Client: How does a nanobody grip a mostly helical surface where a few hydrophobic side chains lie among lysines and acidic residues? That is the problem posed by my target, a SiaC family regulatory phosphoprotein domain-containing protein from Bacteroidia.

Target sequence: MEALKILANESNPAVYFDCKHERFEIRGNSMPENARAFYEPIIAWLDNYADDPCPKTEMIFQMNLLNTSSTKLFIDIFKKINKIVDTGNSEVNVIWYYNYGDDDIWEVGVEFKDFCKSSFELIPIND

Starting nanobody: QVQLQESGGGLVQAGGSLRLSCAASGNTSSIHSMGWYRQAPGKEREFVAAIILRRFTDYADSVKGRFTISRDNAKNTVYLQMNSLKPEDTAVYYCASQSERYWGQGTQVTVSS

Consultant: It has to cover the greasy groups while leaving each charge access to water or a partner. The structures and binding changes here all come from prediction, not measurement. Numbering runs sequentially along each chain, with no antibody scheme.

At the start, the binder's CDR2 lays I52, L53 and F56 around target I75, while its R55 and D58 form salt bridges with target E111 and K79. In CDR1, H32 meets target E111 and D114. In CDR3, Q98 rests on target F115 and E100 pairs with target K117. Every mutation is in the binder, and each round is compared with the parent, the best design so far.

Client: What comes of the first round, S30G+L53D, in CDR1 and CDR2?

Consultant: It is a far poorer predicted binder, with no reliable placement on the target. S30 only grazes target D114, but L53 nestles against target I75, E111 and F112. Putting a carboxylate among hydrophobic groups and beside another acid is probably costly, though the two mutations aren't separated. The parent stays.

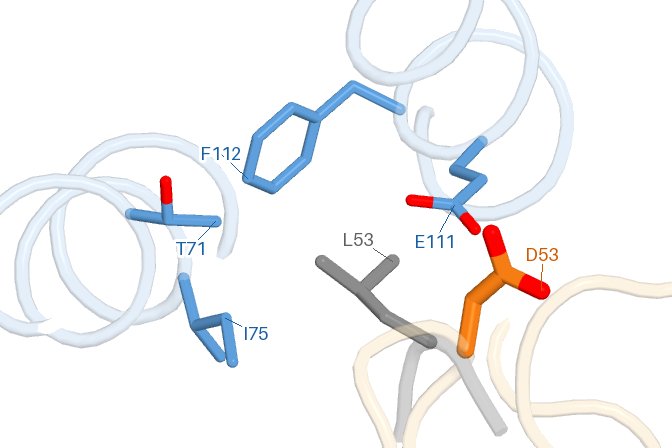
L53D is overlaid on the parent's pose near target T71, I75, E111 and F112, with the old side chain gray, the new one orange and target residues blue. Dashes in these pictures mark polar contacts in a single prediction; the description keeps to bonds found in a majority of the models.

Client: And Q98Y, in CDR3?

Consultant: That is predicted to strengthen binding, and it becomes the parent. Both side chains lie against target F115, but an aromatic ring plausibly suits phenylalanine better than a polar amide does. Binder R101 also gains a hydrogen bond to the backbone of target C116.

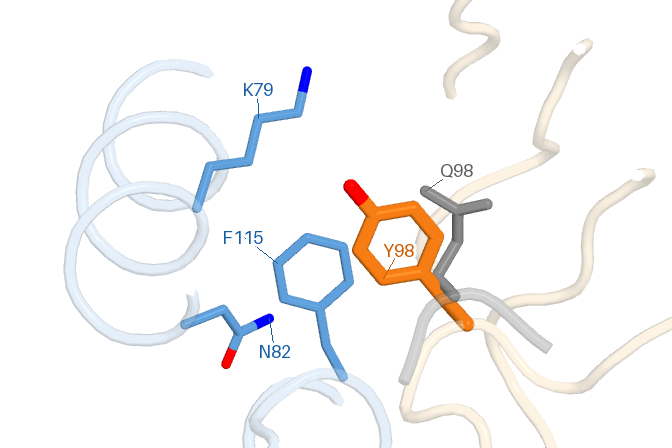
Q98Y is shown with target K79, N82 and F115.

Client: What about S99W, next door?

Consultant: It is expected to hurt badly and is dropped. Serine hydrogen-bonds to the backbone of target D114, whereas the variant has no dependable pose. So close to the target's main chain, there may be no room for tryptophan.

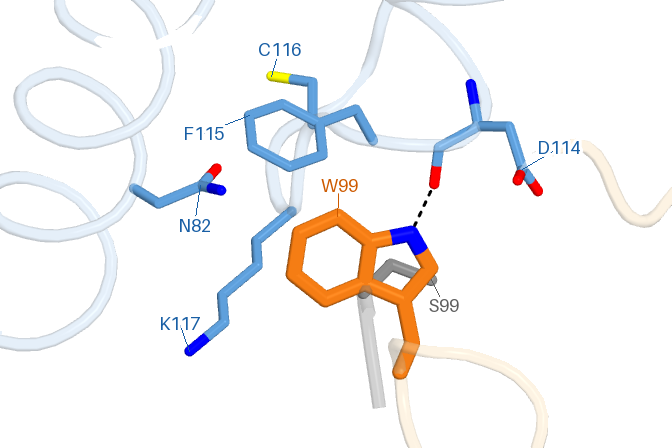
S99W appears beside target N82 and D114 through K117.

Client: How does I31A+Y98I fare, in CDR1 and CDR3?

Consultant: It is inferior by the score, so the parent stands. Position 31 still brushes target D114, and I98 still touches target F115. Losing the aromatic ring is a reasonable suspect, but alanine could contribute too.

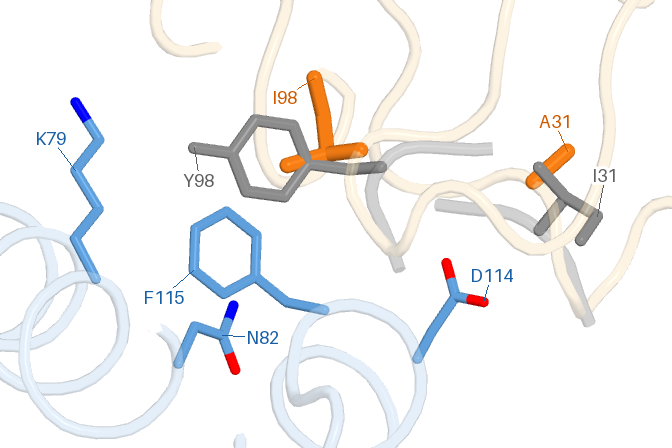
I31A+Y98I is drawn with target K79, N82, D114 and F115.

Client: And I31L alone?

Consultant: Predicted binding is essentially unchanged, and the parent keeps I31. Either isomer only skims target D114, so the branching seems to matter little.

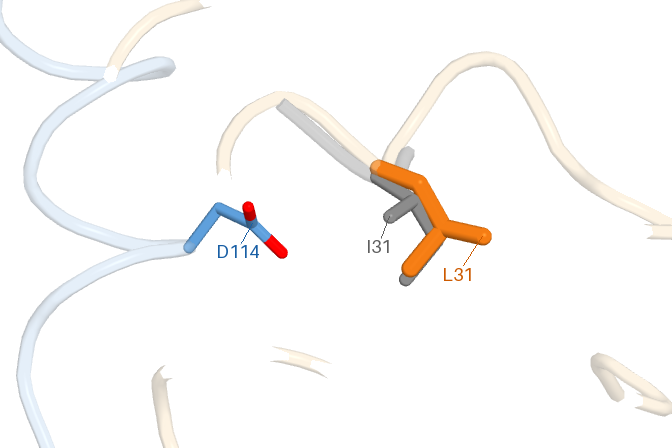
I31L is shown next to target D114.

Client: What does S33V+E100Y do, in CDR1 and CDR3?

Consultant: It is predicted to weaken binding sharply and is set aside. The parent has a backbone hydrogen bond from S33 to target D114 and a salt bridge from E100 to target K117; the variant cannot be placed with confidence. Tyrosine removes the charge and valine may crowd its loop, so either could be responsible.

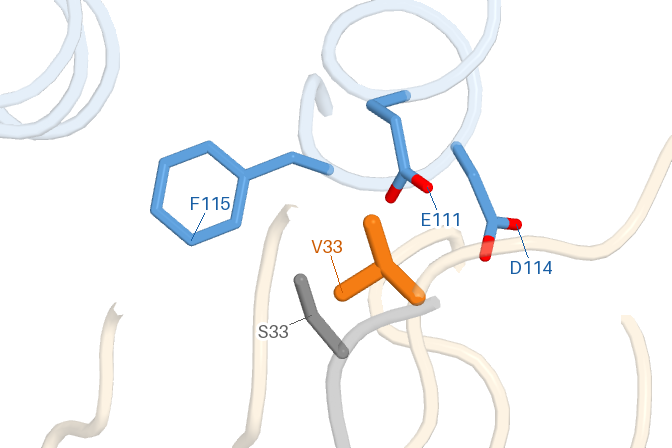
S33V is pictured with target E111, D114 and F115.

Client: How about R55Y, in CDR2?

Consultant: That makes a much poorer predicted binder, without a convincing pose, so R55 stays. Arginine pairs with target E111. Tyrosine cannot replace that charge, and its rigid ring may also fit badly.

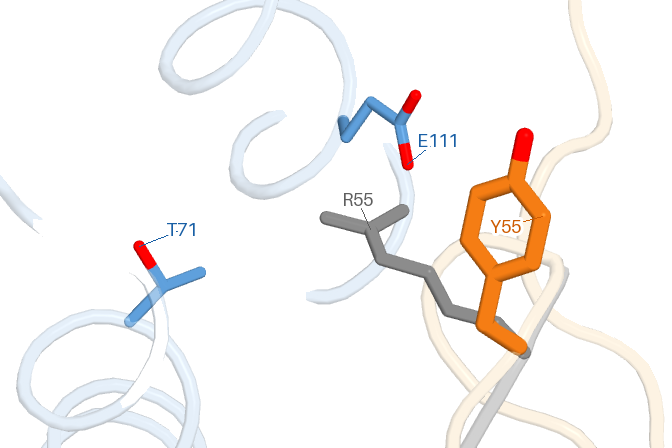
R55Y appears with target T71 and E111.

Client: What happens with E100L, in CDR3?

Consultant: By the score it is far inferior, and it is discarded. Glutamate both lies along target K117 and pairs with its charge. Leucine could offer only packing, and no reliable pose emerges, which suggests the charge matters.

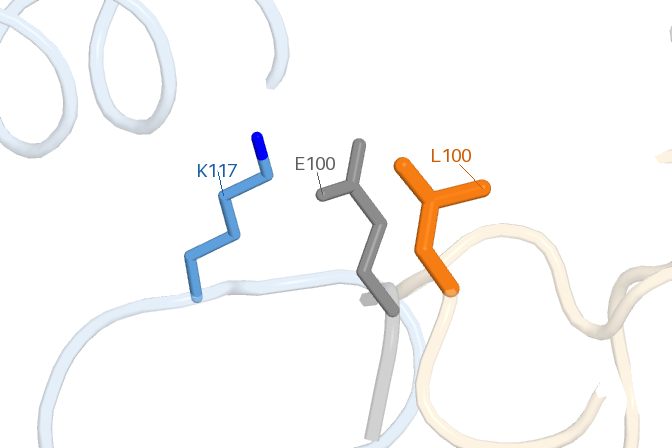
E100L is drawn beside target K117.

Client: And Y98K, in the same loop?

Consultant: It is expected to hurt greatly, so Y98 remains. The ring against target F115 gives way to a flexible cation, and the pose becomes uncertain. Repulsion from nearby target K79 may add to the cost.

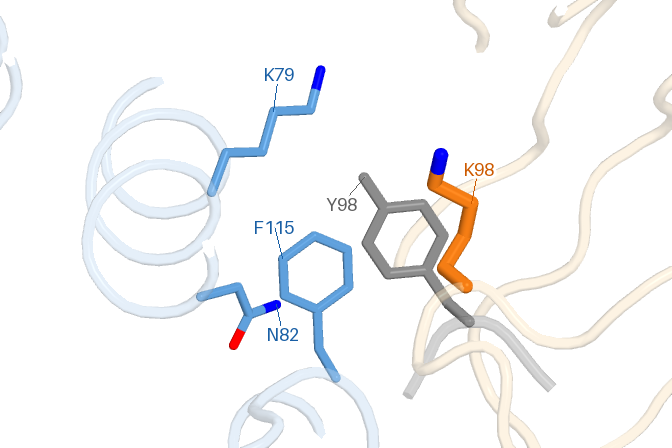
Y98K is shown among target K79, N82 and F115.

Client: What of R101H, further along CDR3?

Consultant: It is a poorer predicted binder and isn't kept. Arginine hydrogen-bonds to the backbone of target D114 and C116, while histidine makes no lasting contact. It is probably too short to reach.

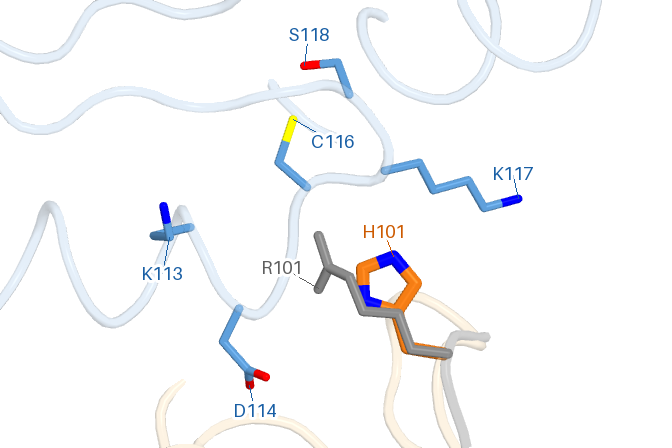
R101H appears with target K113, D114, C116, K117 and S118.

Client: How does R55N+S99R do, across CDR2 and CDR3?

Consultant: The pair is predicted to weaken binding severely, leaving the parent in place. It removes the arginine that pairs with target E111 and the serine that bonds to the backbone of target D114, and no trustworthy pose remains. Lost charge pairing and crowding are both plausible.

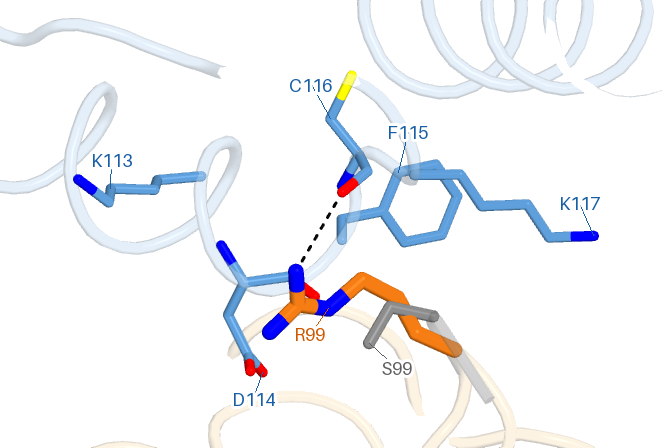
S99R is pictured against target K113 through K117.

Client: What about H32Y, in CDR1?

Consultant: This is a better predicted binder and becomes the parent, with Y98 retained. Tyrosine keeps histidine's packing against target E111 and D114, and the backbone hydrogen bond to the latter, while also reaching target V110. Covering more of the helix likely explains the gain.

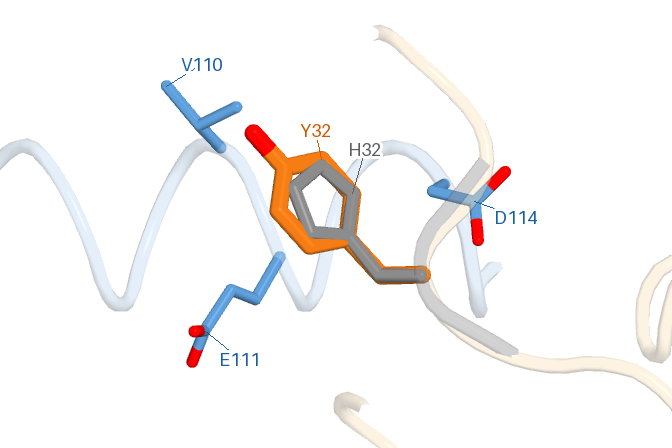
H32Y is shown with target V110, E111 and D114.

Client: And F56V, in CDR2?

Consultant: It is far inferior by the score and is dropped. Phenylalanine spans target K72 and I75, but valine reaches only the isoleucine. The ring seems valuable for covering the lysine's hydrocarbon stem as well.

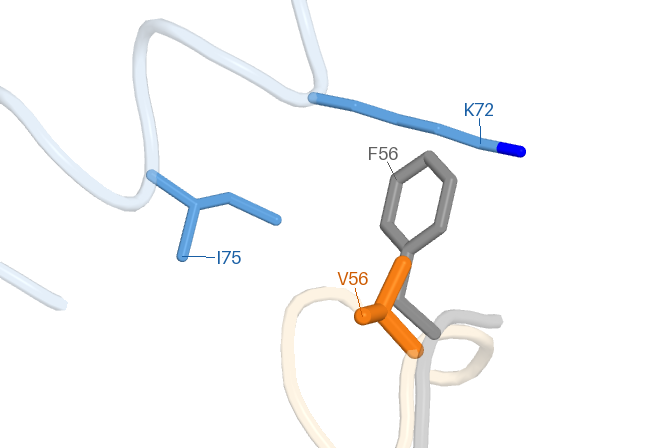
F56V is drawn with target K72 and I75.

Client: What does S99G do, in CDR3?

Consultant: It is expected to hurt a great deal, so serine stays. In this parent S99 lightly touches target D114 through K117, while glycine grazes only the lysine. Binder R101 also loses its hydrogen bonds to the backbone of target D114 and C116. Perhaps glycine loosens the loop that positions it.

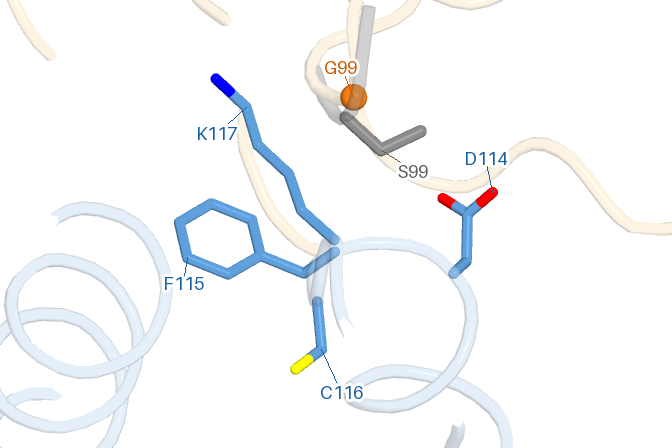
S99G appears beside target D114, F115, C116 and K117.

Client: And the round with I31R+F56D, in CDR1 and CDR2?

Consultant: It yields a much poorer predicted binder, with no settled pose, and isn't adopted. I31 hardly meets target D114, whereas F56 covers target K72 and I75. Trading that ring for a small acid is the likelier cause, although arginine's effect isn't isolated.

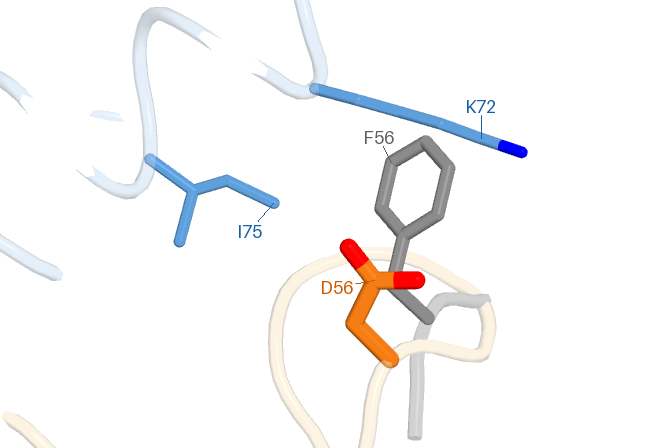
F56D is shown near target K72 and I75.

Client: How about I31L+R55A, in the same loops?

Consultant: That is predicted to weaken binding, and the parent holds. L31 still skims target D114, but A55 loses the salt bridge to target E111 and finds no steady replacement. Since I31L alone is neutral in an earlier parent, the lost arginine probably accounts for it.

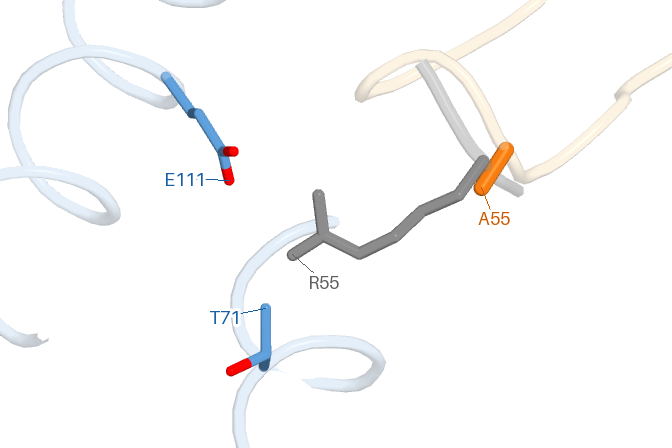
R55A is pictured with target T71 and E111.

Client: What about I31L+F56Y?

Consultant: It is superior by the score, and both mutations pass into the new parent. L31 remains at the fringe by target D114, and Y56 covers target K72 and I75 as phenylalanine does. The earlier neutrality of I31L points toward the tyrosine, but the contacts don't explain the gain.

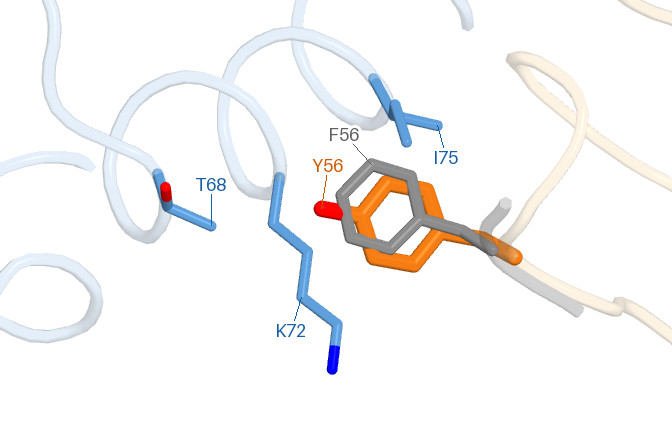
F56Y appears with target T68, K72 and I75.

Client: And S33T+Y56F, again in CDR1 and CDR2?

Consultant: Together they are expected to hurt, so neither is kept. T33 preserves the backbone hydrogen bond to target D114 and adds contact with target F115, while F56 still covers target K72 and I75. A preference for tyrosine would fit the previous round, but threonine may share the blame. An extra contact doesn't guarantee a gain.

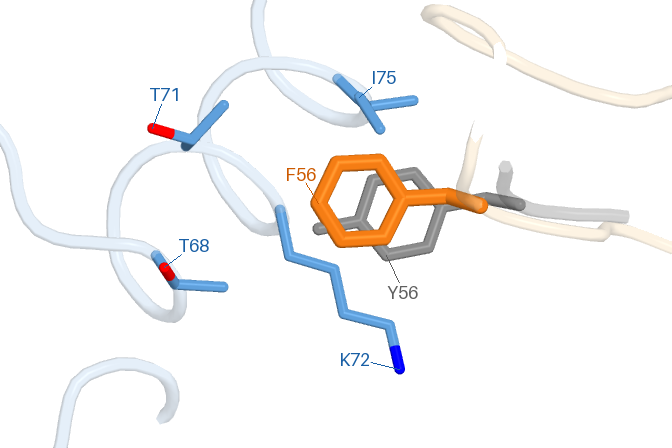
Y56F is drawn with target T68, T71, K72 and I75.

Client: Which design comes out best overall?

Consultant: The one carrying I31L+H32Y+F56Y+Q98Y. It is a far better predicted binder than the start, with a confidently modelled interface in which Y32 also hydrogen-bonds to target E107.

Its sequence: QVQLQESGGGLVQAGGSLRLSCAASGNTSSLYSMGWYRQAPGKEREFVAAIILRRYTDYADSVKGRFTISRDNAKNTVYLQMNSLKPEDTAVYYCASYSERYWGQGTQVTVSS

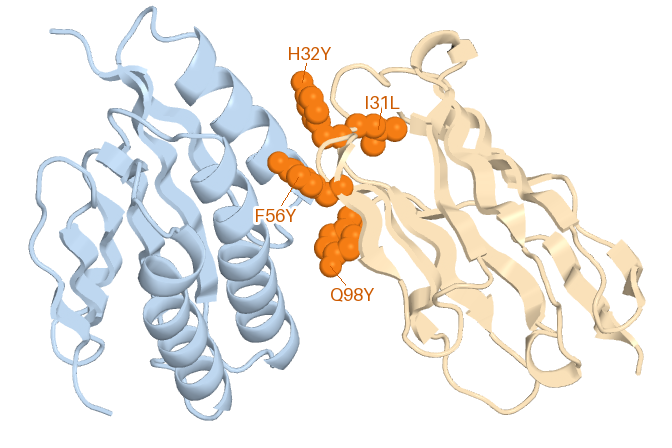
The whole final complex shows the target in pale blue and the binder in pale orange, with side chains that differ from the start as orange spheres.

Client: So what does this target want from a binder?

Consultant: The predictions favor tyrosines at binder position 32, over target V110, E111 and D114; at 56, across target K72 and I75; and at 98, against target F115. Binder I52 and L53 supply hydrophobic cover around target I75, and D58 pairs with target K79, though positions 52 and 58 are never varied.

In CDR3 they favor an acid at 100 for target K117, a long hydrogen-bond donor at 101 for the target backbone, and serine at 99, where both tryptophan and glycine fare badly. Binder S33 is worth keeping, with its backbone bond to target D114. So is R55, since every variant replacing it does worse, although its salt bridge isn't among the final model's contacts. Position 31 accepts isoleucine or leucine.

They argue against shrinking the rings at 56 and 98, stripping the charges at 55 and 100, and introducing charge where the binder covers target I75 and F115.